# A minibinder against a Dyadobacter GNAT acetyltransferase domain

The target, an acetyltransferase (GNAT) domain-containing protein from Dyadobacter: MDSIEIHNVNADDTLEIRHEVLWPDKPRNFVKVPEDEHGIHFGLYFNGAMVSVISLFADNQDIRFRKFATLPGFQGKGLGSKLLQHALTYTQAQGYTRMWCDARAEALGFYERFKFEKCSEPFFKEQIEYYKIQRML

The starting binder, 63 residues long: MTEEEREEKLRALAREYAILVFGNGYLDDNIPAMDDMVDFFMEEYTIEELEALIEKQKERLSR

In silico complex, binder last:
Amino acid sequence: MDSIEIHNVNADDTLEIRHEVLWPDKPRNFVKVPEDEHGIHFGLYFNGAMVSVISLFADNQDIRFRKFATLPGFQGKGLGSKLLQHALTYTQAQGYTRMWCDARAEALGFYERFKFEKCSEPFFKEQIEYYKIQRML
Amino acid sequence: MTEEEREEKLRALAREYAILVFGNGYLDDNIPAMDDMVDFFMEEYTIEELEALIEKQKERLSR
């Protein structure tokens, strides 16, 4: 039977997965977030190895997630989804009222399954279309 | 085509589309799990719809 565990981790613990998944062609420092020291970071462990990460950054009653990244090779197991659901449950229990992030246009349907909805006009990063998305907690 | 062959083709197309959209990682702040996106696209689209999405994405990338 496969084991899935989710733990709070330090920001530095997330950097390898951030680098490998998000920006493999950039220097490792590129994946750091200035606010990392004050963030809340989770890692999902599959059979003892960290395979998915997410980082949360509070601003008053709002909480933003960034650097959501999951190693490939686990189709049909929903590991990234399990980690995102954990973050939602955690932030509700902590009393935050709104979660938000920047999302690629092509991911909107995926995030709608977690009750996120668009809350901005489209904006572009290097001609790639994004929206801010949010959900009430 | 058998149901197994249809599912294999659907999965291959969903993976191709996910790679075309999410496979260049710089400037991305978040990427939903690649495997979760493949599963989502297999559930959301038909083979024909994925073929059209792939063609459209290839045109965008070639500009």

The binder meets the site mainly through its second helix and the loop before it. In that loop, D29, N30 and I31 lie along the target strand and loop at F65 to F68, while D28 pairs with target R104. On the second helix, D35 and D36 hydrogen-bond to the target's glycine-rich backbone from G73 to S81. Binder P32, M37 and F40 cover the target helix around F110, and F22, on the binder's first helix, rests against target R104 and E106.

All structures and outcomes here are computed, and none is measured. Each variant is made from and compared with the reference, the best design so far, and its replacements carry forward only if it becomes the new reference.

## The second helix and the loop before it

D36T is predicted to weaken binding. The binder's aspartate touches target G78 and F110 and hydrogen-bonds to the G80 and S81 backbone and the S81 side chain. With threonine, the binder cannot be placed reliably. Backbone amides at the start of a helix make a good site for a carboxylate, and a neutral, branched side chain is probably a poor substitute.

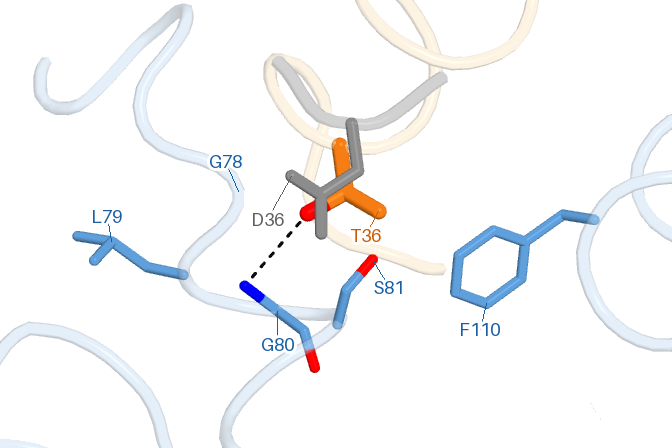
D36T, with the old side chain in gray, the new one in orange, and target G78, G80, S81 and F110 in blue. Each close-up shows one of several predicted models, with close polar atoms joined by dashes; a bond that most other predictions lack is treated as absent in the text.

With N30M+E43D, the modelled interface deteriorates. Binder N30 hydrogen-bonds to the backbone of target K67, F68 and D102, whereas methionine only packs, against target F65, C101 and D102. Binder D43 keeps the salt bridge to target R113. Losing the asparagine amide looks the likelier cause, although the replacements are not separated.

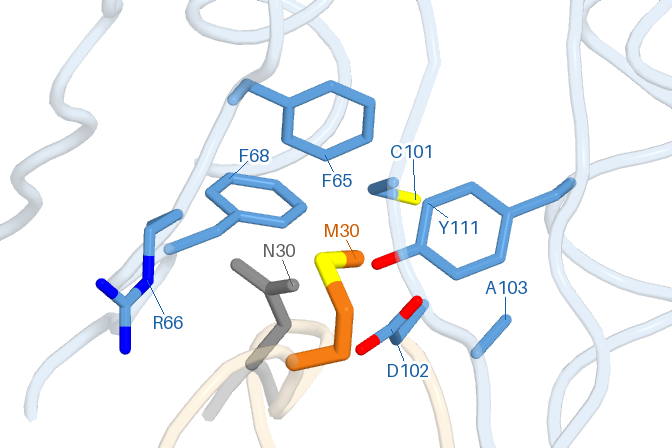
N30M among target F65, F68, C101 and D102.

R6E leaves predicted binding about the same. Neither side chain makes lasting contact with the target from this part of the binder's first helix, which presumably lets the charge reverse at little cost.

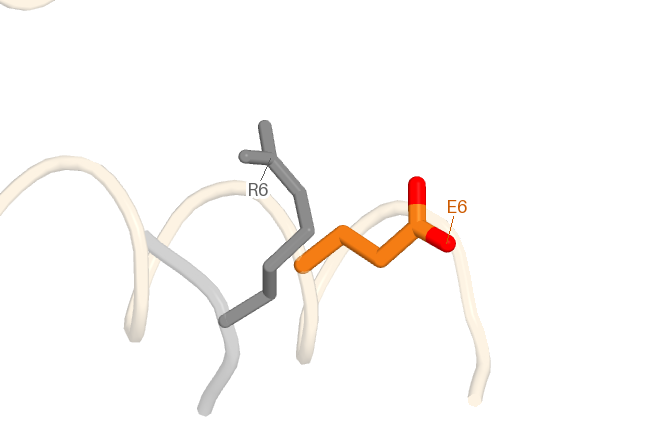
R6E, with no target residue near enough to draw.

L27M+D36R is predicted to weaken binding greatly. Binder L27 only grazes target W23 and Y130, while D36 is held at target G80 and S81. The variant has no trustworthy placement from which to read new contacts. Suspicion falls on the arginine, which brings bulk and positive charge to a site suited to a small anion.

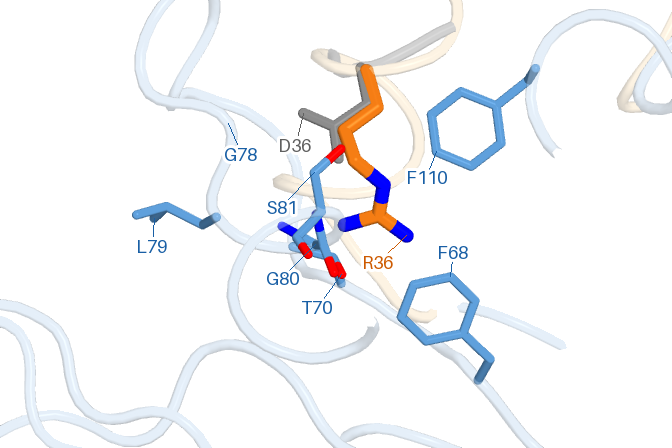
D36R laid onto the earlier design's pose, near target G78, G80, S81 and F110.

With I19E+I31V, the modelled interface improves, and this variant becomes the reference. Binder position 19 has no persistent target contact before or after. V31, like the isoleucine, touches target L22 and pairs its backbone with target F68. Nearby, binder Y26 gains contact with target W23, and the binder's L27 backbone bonds to target Y130. The smaller valine may let the loop settle differently, but neither replacement can be credited alone.

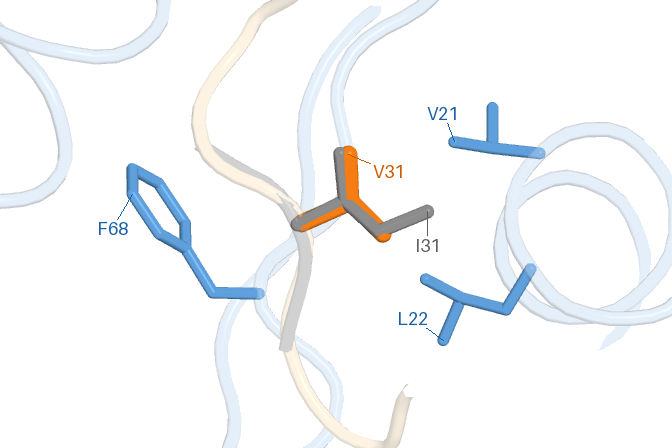
I31V beside target V21, L22 and F68.

N30H+D35R makes the modelled interface deteriorate sharply. In the reference, binder N30 bonds to the backbone of target K67, F68 and D102, and binder D35 to that of target G73, F74 and Q75. No dependable arrangement emerges for the variant. Histidine may not reproduce the amide's geometry, and arginine cannot accept hydrogen bonds as aspartate does, so either could be responsible.

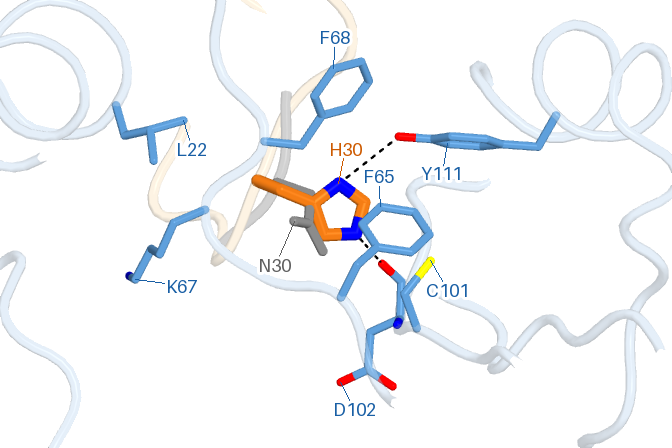
N30H with target F65, K67, F68 and D102.

D36T, now made on the reference carrying E19 and V31, is predicted to weaken binding severely. Threonine keeps the contact with target F110 but loses those with G78, G80 and S81. Binder N30 also lets go of target F68, and new contacts, including a salt bridge from binder D28 to target K125, apparently do not compensate. This supports the idea that the D36 carboxylate anchors the helix.

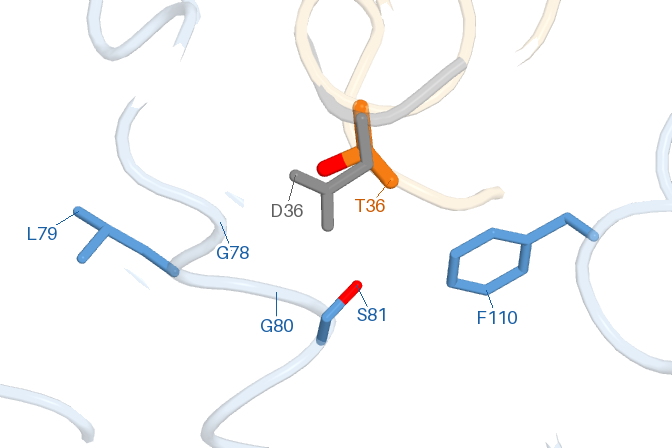
D36T beside target G78 to S81 and F110.

## The loop and its rim

L27D has little effect on the modelled interface. Binder L27 touches target E126 and bonds through its backbone to target Y130, while aspartate only skims target W23 and Y130. Binder D29 gains a salt bridge to target R64. Either that offsets the loss, or the leucine contributes little.

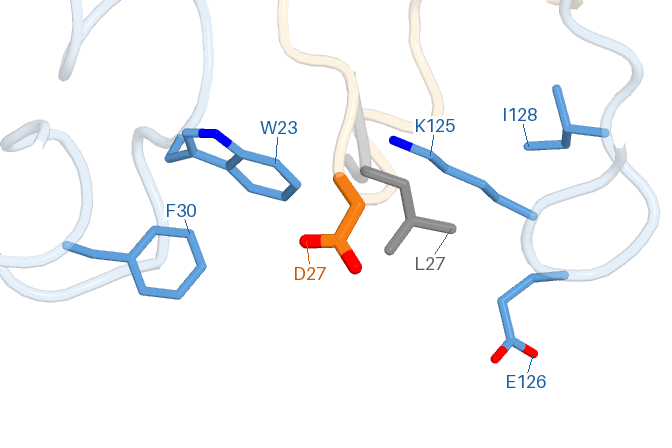
L27D near target W23, K125, E126 and I128.

G25W+P32M is predicted to weaken binding. Tryptophan reaches target E126 and I128, where glycine hardly engaged the target, and methionine keeps proline's contacts with target F110 and Y111. However, binder D29 loses its salt bridge to target K67, and binder N30 its contact with target R66. Glycine and proline both shape a backbone, so replacing either may disturb the loop despite the added packing.

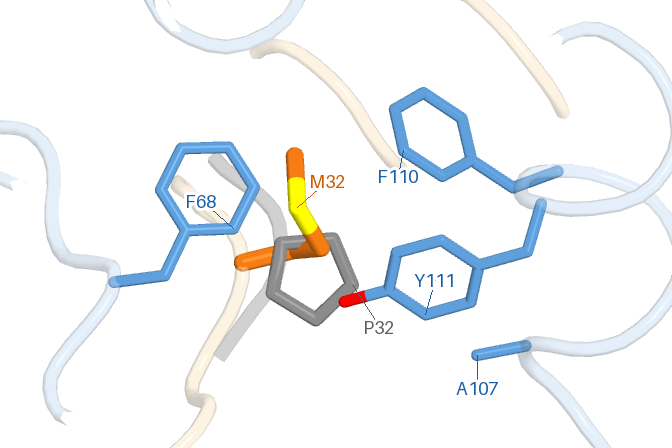
P32M against target F68, A107, F110 and Y111.

The modelled interface deteriorates with D29S. The binder's aspartate forms salt bridges with target R66 and K67. Serine keeps the backbone pairing with K67 and extends it to target F68, but offers no charge. Next door, binder N30 loses its bonds to the backbone of those same residues, K67 and F68. The aspartate thus seems both to complement a basic patch and to position its neighbour.

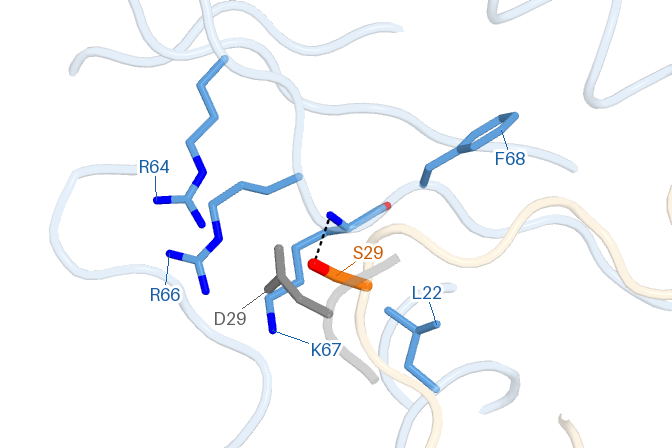
D29S beside target R64, R66, K67 and F68.

With L27R, predicted binding is essentially unchanged. Arginine gives up leucine's contact with target E126 and backbone bond to Y130, merely brushing target L22, W23 and Y130. Binder Y26 also leaves target W23. Since either charge is tolerated, this side chain probably matters little.

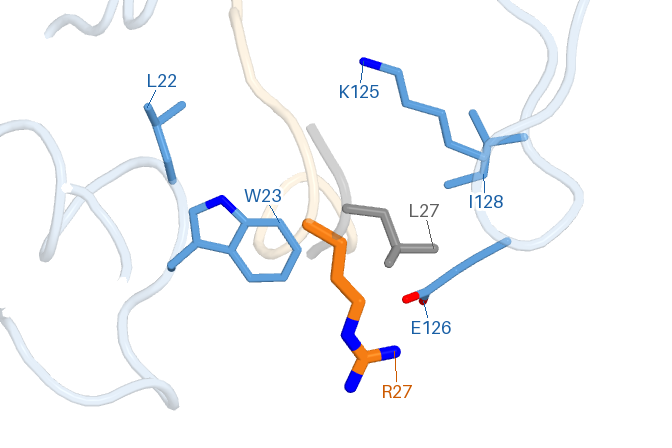
L27R near target L22, W23 and E126.

## The flanking helices and the loop's edge

F22S+D39G is predicted to weaken binding substantially. Binder F22 lies across target R104, E106 and A107, whereas serine scarcely reaches R104. Glycine removes the hydrogen bonds from binder D39 to target Q75 and G76, and binder D36 loses its bond to target G80. Lost aromatic packing and a helix loosened by glycine are both plausible causes.

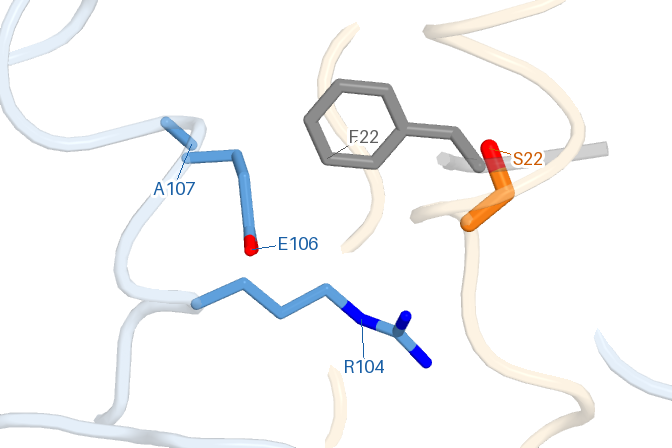
F22S facing target R104, E106 and A107.

Y26S+D39E is predicted to strengthen binding, and both replacements enter the reference. Binder Y26 rests on target W23 and K26, while serine only grazes target R104 and I128. Binder E39 stays near target Q75 and G76 without the aspartate's hydrogen bonds. These losses do not explain the gain, though they suggest that the bonds from position 39 are dispensable.

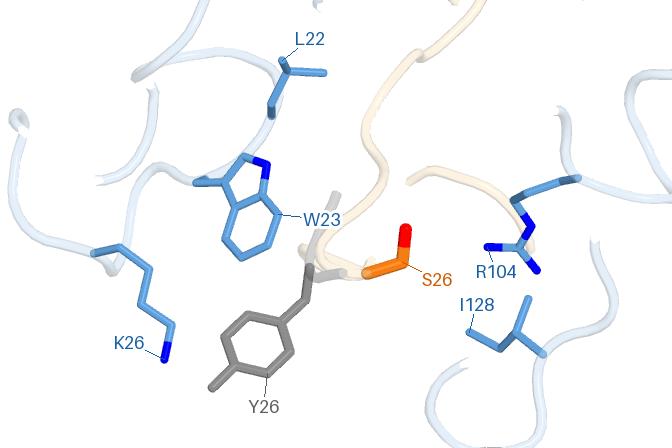
Y26S with target W23, K26, R104 and I128.

With L27V+F41V, the modelled interface deteriorates. Binder position 27 trades contact with target W23 for E126 and I128. At binder position 41, valine loses phenylalanine's light touch on target E106, and the salt bridge from binder R60 to E106 goes too. The tolerance seen at 27 points toward F41V, perhaps because the ring supports the binder's own helices.

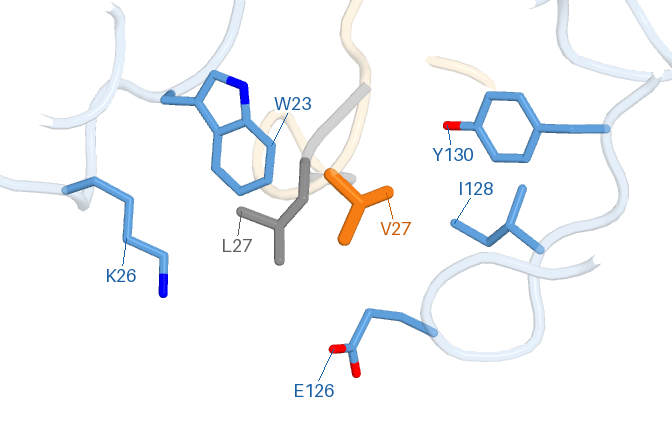
L27V among target W23, E126, I128 and Y130.

F40V improves the modelled interface and is carried into the new reference. Valine touches the same target residues as phenylalanine: G109, F110 and R113. Elsewhere, binder D35 exchanges its bond to the target's G73 backbone for bonds at G76 and K77, binder V21 gains packing against target R104, and binder R15 releases target Q75. A smaller side chain may let the second helix seat more comfortably.

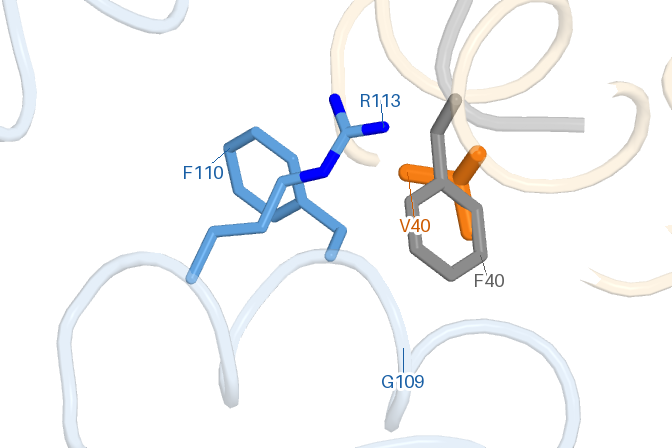
F40V against target G109, F110 and R113.

L27E makes no appreciable difference to predicted binding. Glutamate keeps leucine's contact with target W23, but lacks the backbone bond to target Y130 and sits near the like charge of target E126. Binder R15 regains its bond to target Q75. Any repulsion seems mild, as it would be at a solvent-exposed edge.

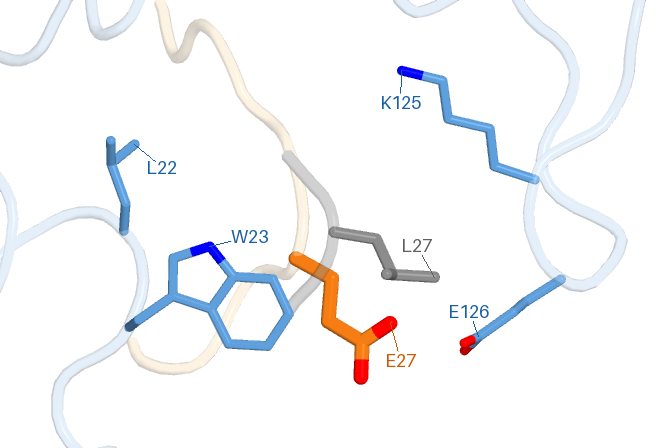
L27E near target W23, K125 and E126.

L27Y+F41V is predicted to weaken binding. Tyrosine stays on target W23, with its backbone bonding to target L22 instead of Y130. Binder F41 rests against target E106 in this reference, and valine loses that contact. F41V has now accompanied a decline with different partners at 27, which implicates it without isolating it.

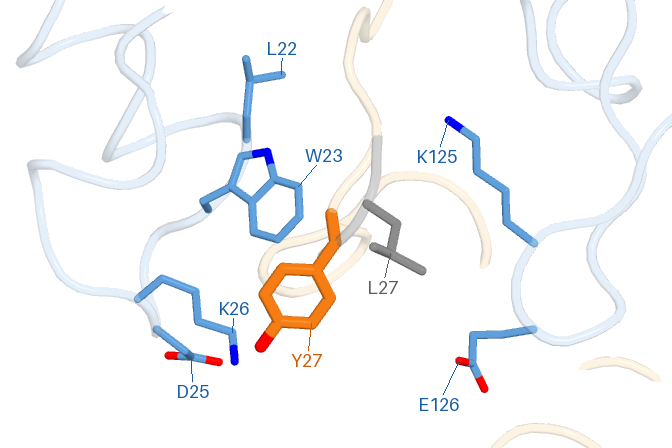
L27Y beside target L22, W23 and K26.

With S26A+L27K, the modelled interface holds about level. Binder position 26 has only glancing contacts as either serine or alanine. Lysine keeps the contact with target W23 and, like tyrosine, moves its backbone bond from target Y130 to L22, so that shift seems harmless in itself. Binder D28 loses its salt bridge to target R104 but gains packing against Y130.

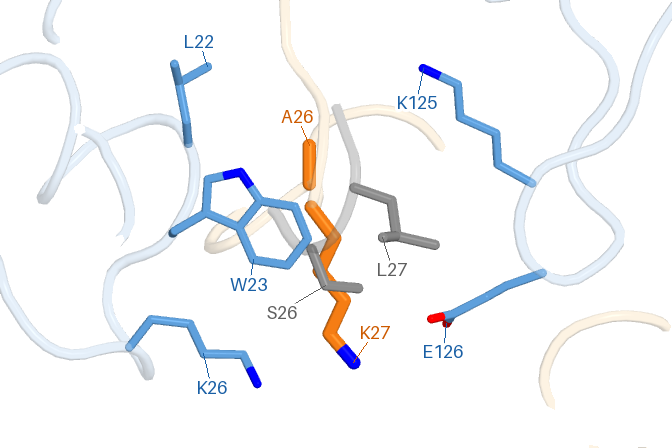
S26A and L27K with target L22, W23, K26 and E126.

P32G+V40Y causes a large deterioration in the modelled interface. Binder P32 fits against target A107, F110 and Y111, while glycine instead makes backbone bonds to target F68 and T70. Tyrosine touches target G109, F110 and R113, as valine does. Glycine removes packing and rigidity, and tyrosine restores bulk where a smaller residue fared better than phenylalanine, so both may contribute.

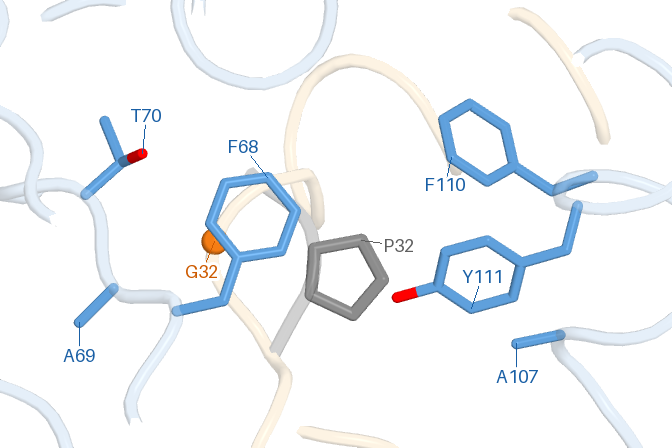
P32G among target F68, T70, A107, F110 and Y111.

## The whole interface

The best design carries I19E+Y26S+I31V+D39E+F40V. Its interface is modelled with confidence, and it is predicted to bind much more strongly than the start.

Its sequence: MTEEEREEKLRALAREYAELVFGNGSLDDNVPAMDDMVEVFMEEYTIEELEALIEKQKERLSR

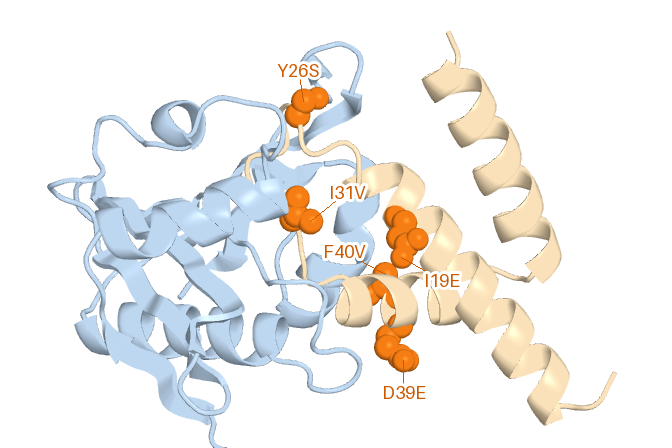
The whole complex, with the target in pale blue, the binder in pale orange and the side chains that differ from the start as orange spheres.

The predictions favor short polar side chains that match the target's exposed backbone and basic residues. The clearest cases are binder D36, at target G80 and S81, and binder D29, against target R66 and K67. Binder N30 and D35 appear to belong with them, although the evidence comes from paired replacements.

Around these anchors, the favored binder has proline at 32 and a compact valine at 40 against the target's F110 helix, valine at 31 against target L22, and phenylalanines at 22 and 41 near target E106. Binder position 27 accepts either charge, and position 6 tolerates a charge reversal. The predictions argue against neutralizing or reversing the anchoring aspartates and against aromatic bulk at 40, and, less directly, against replacing N30 or P32 or trimming the rings at 22 and 41.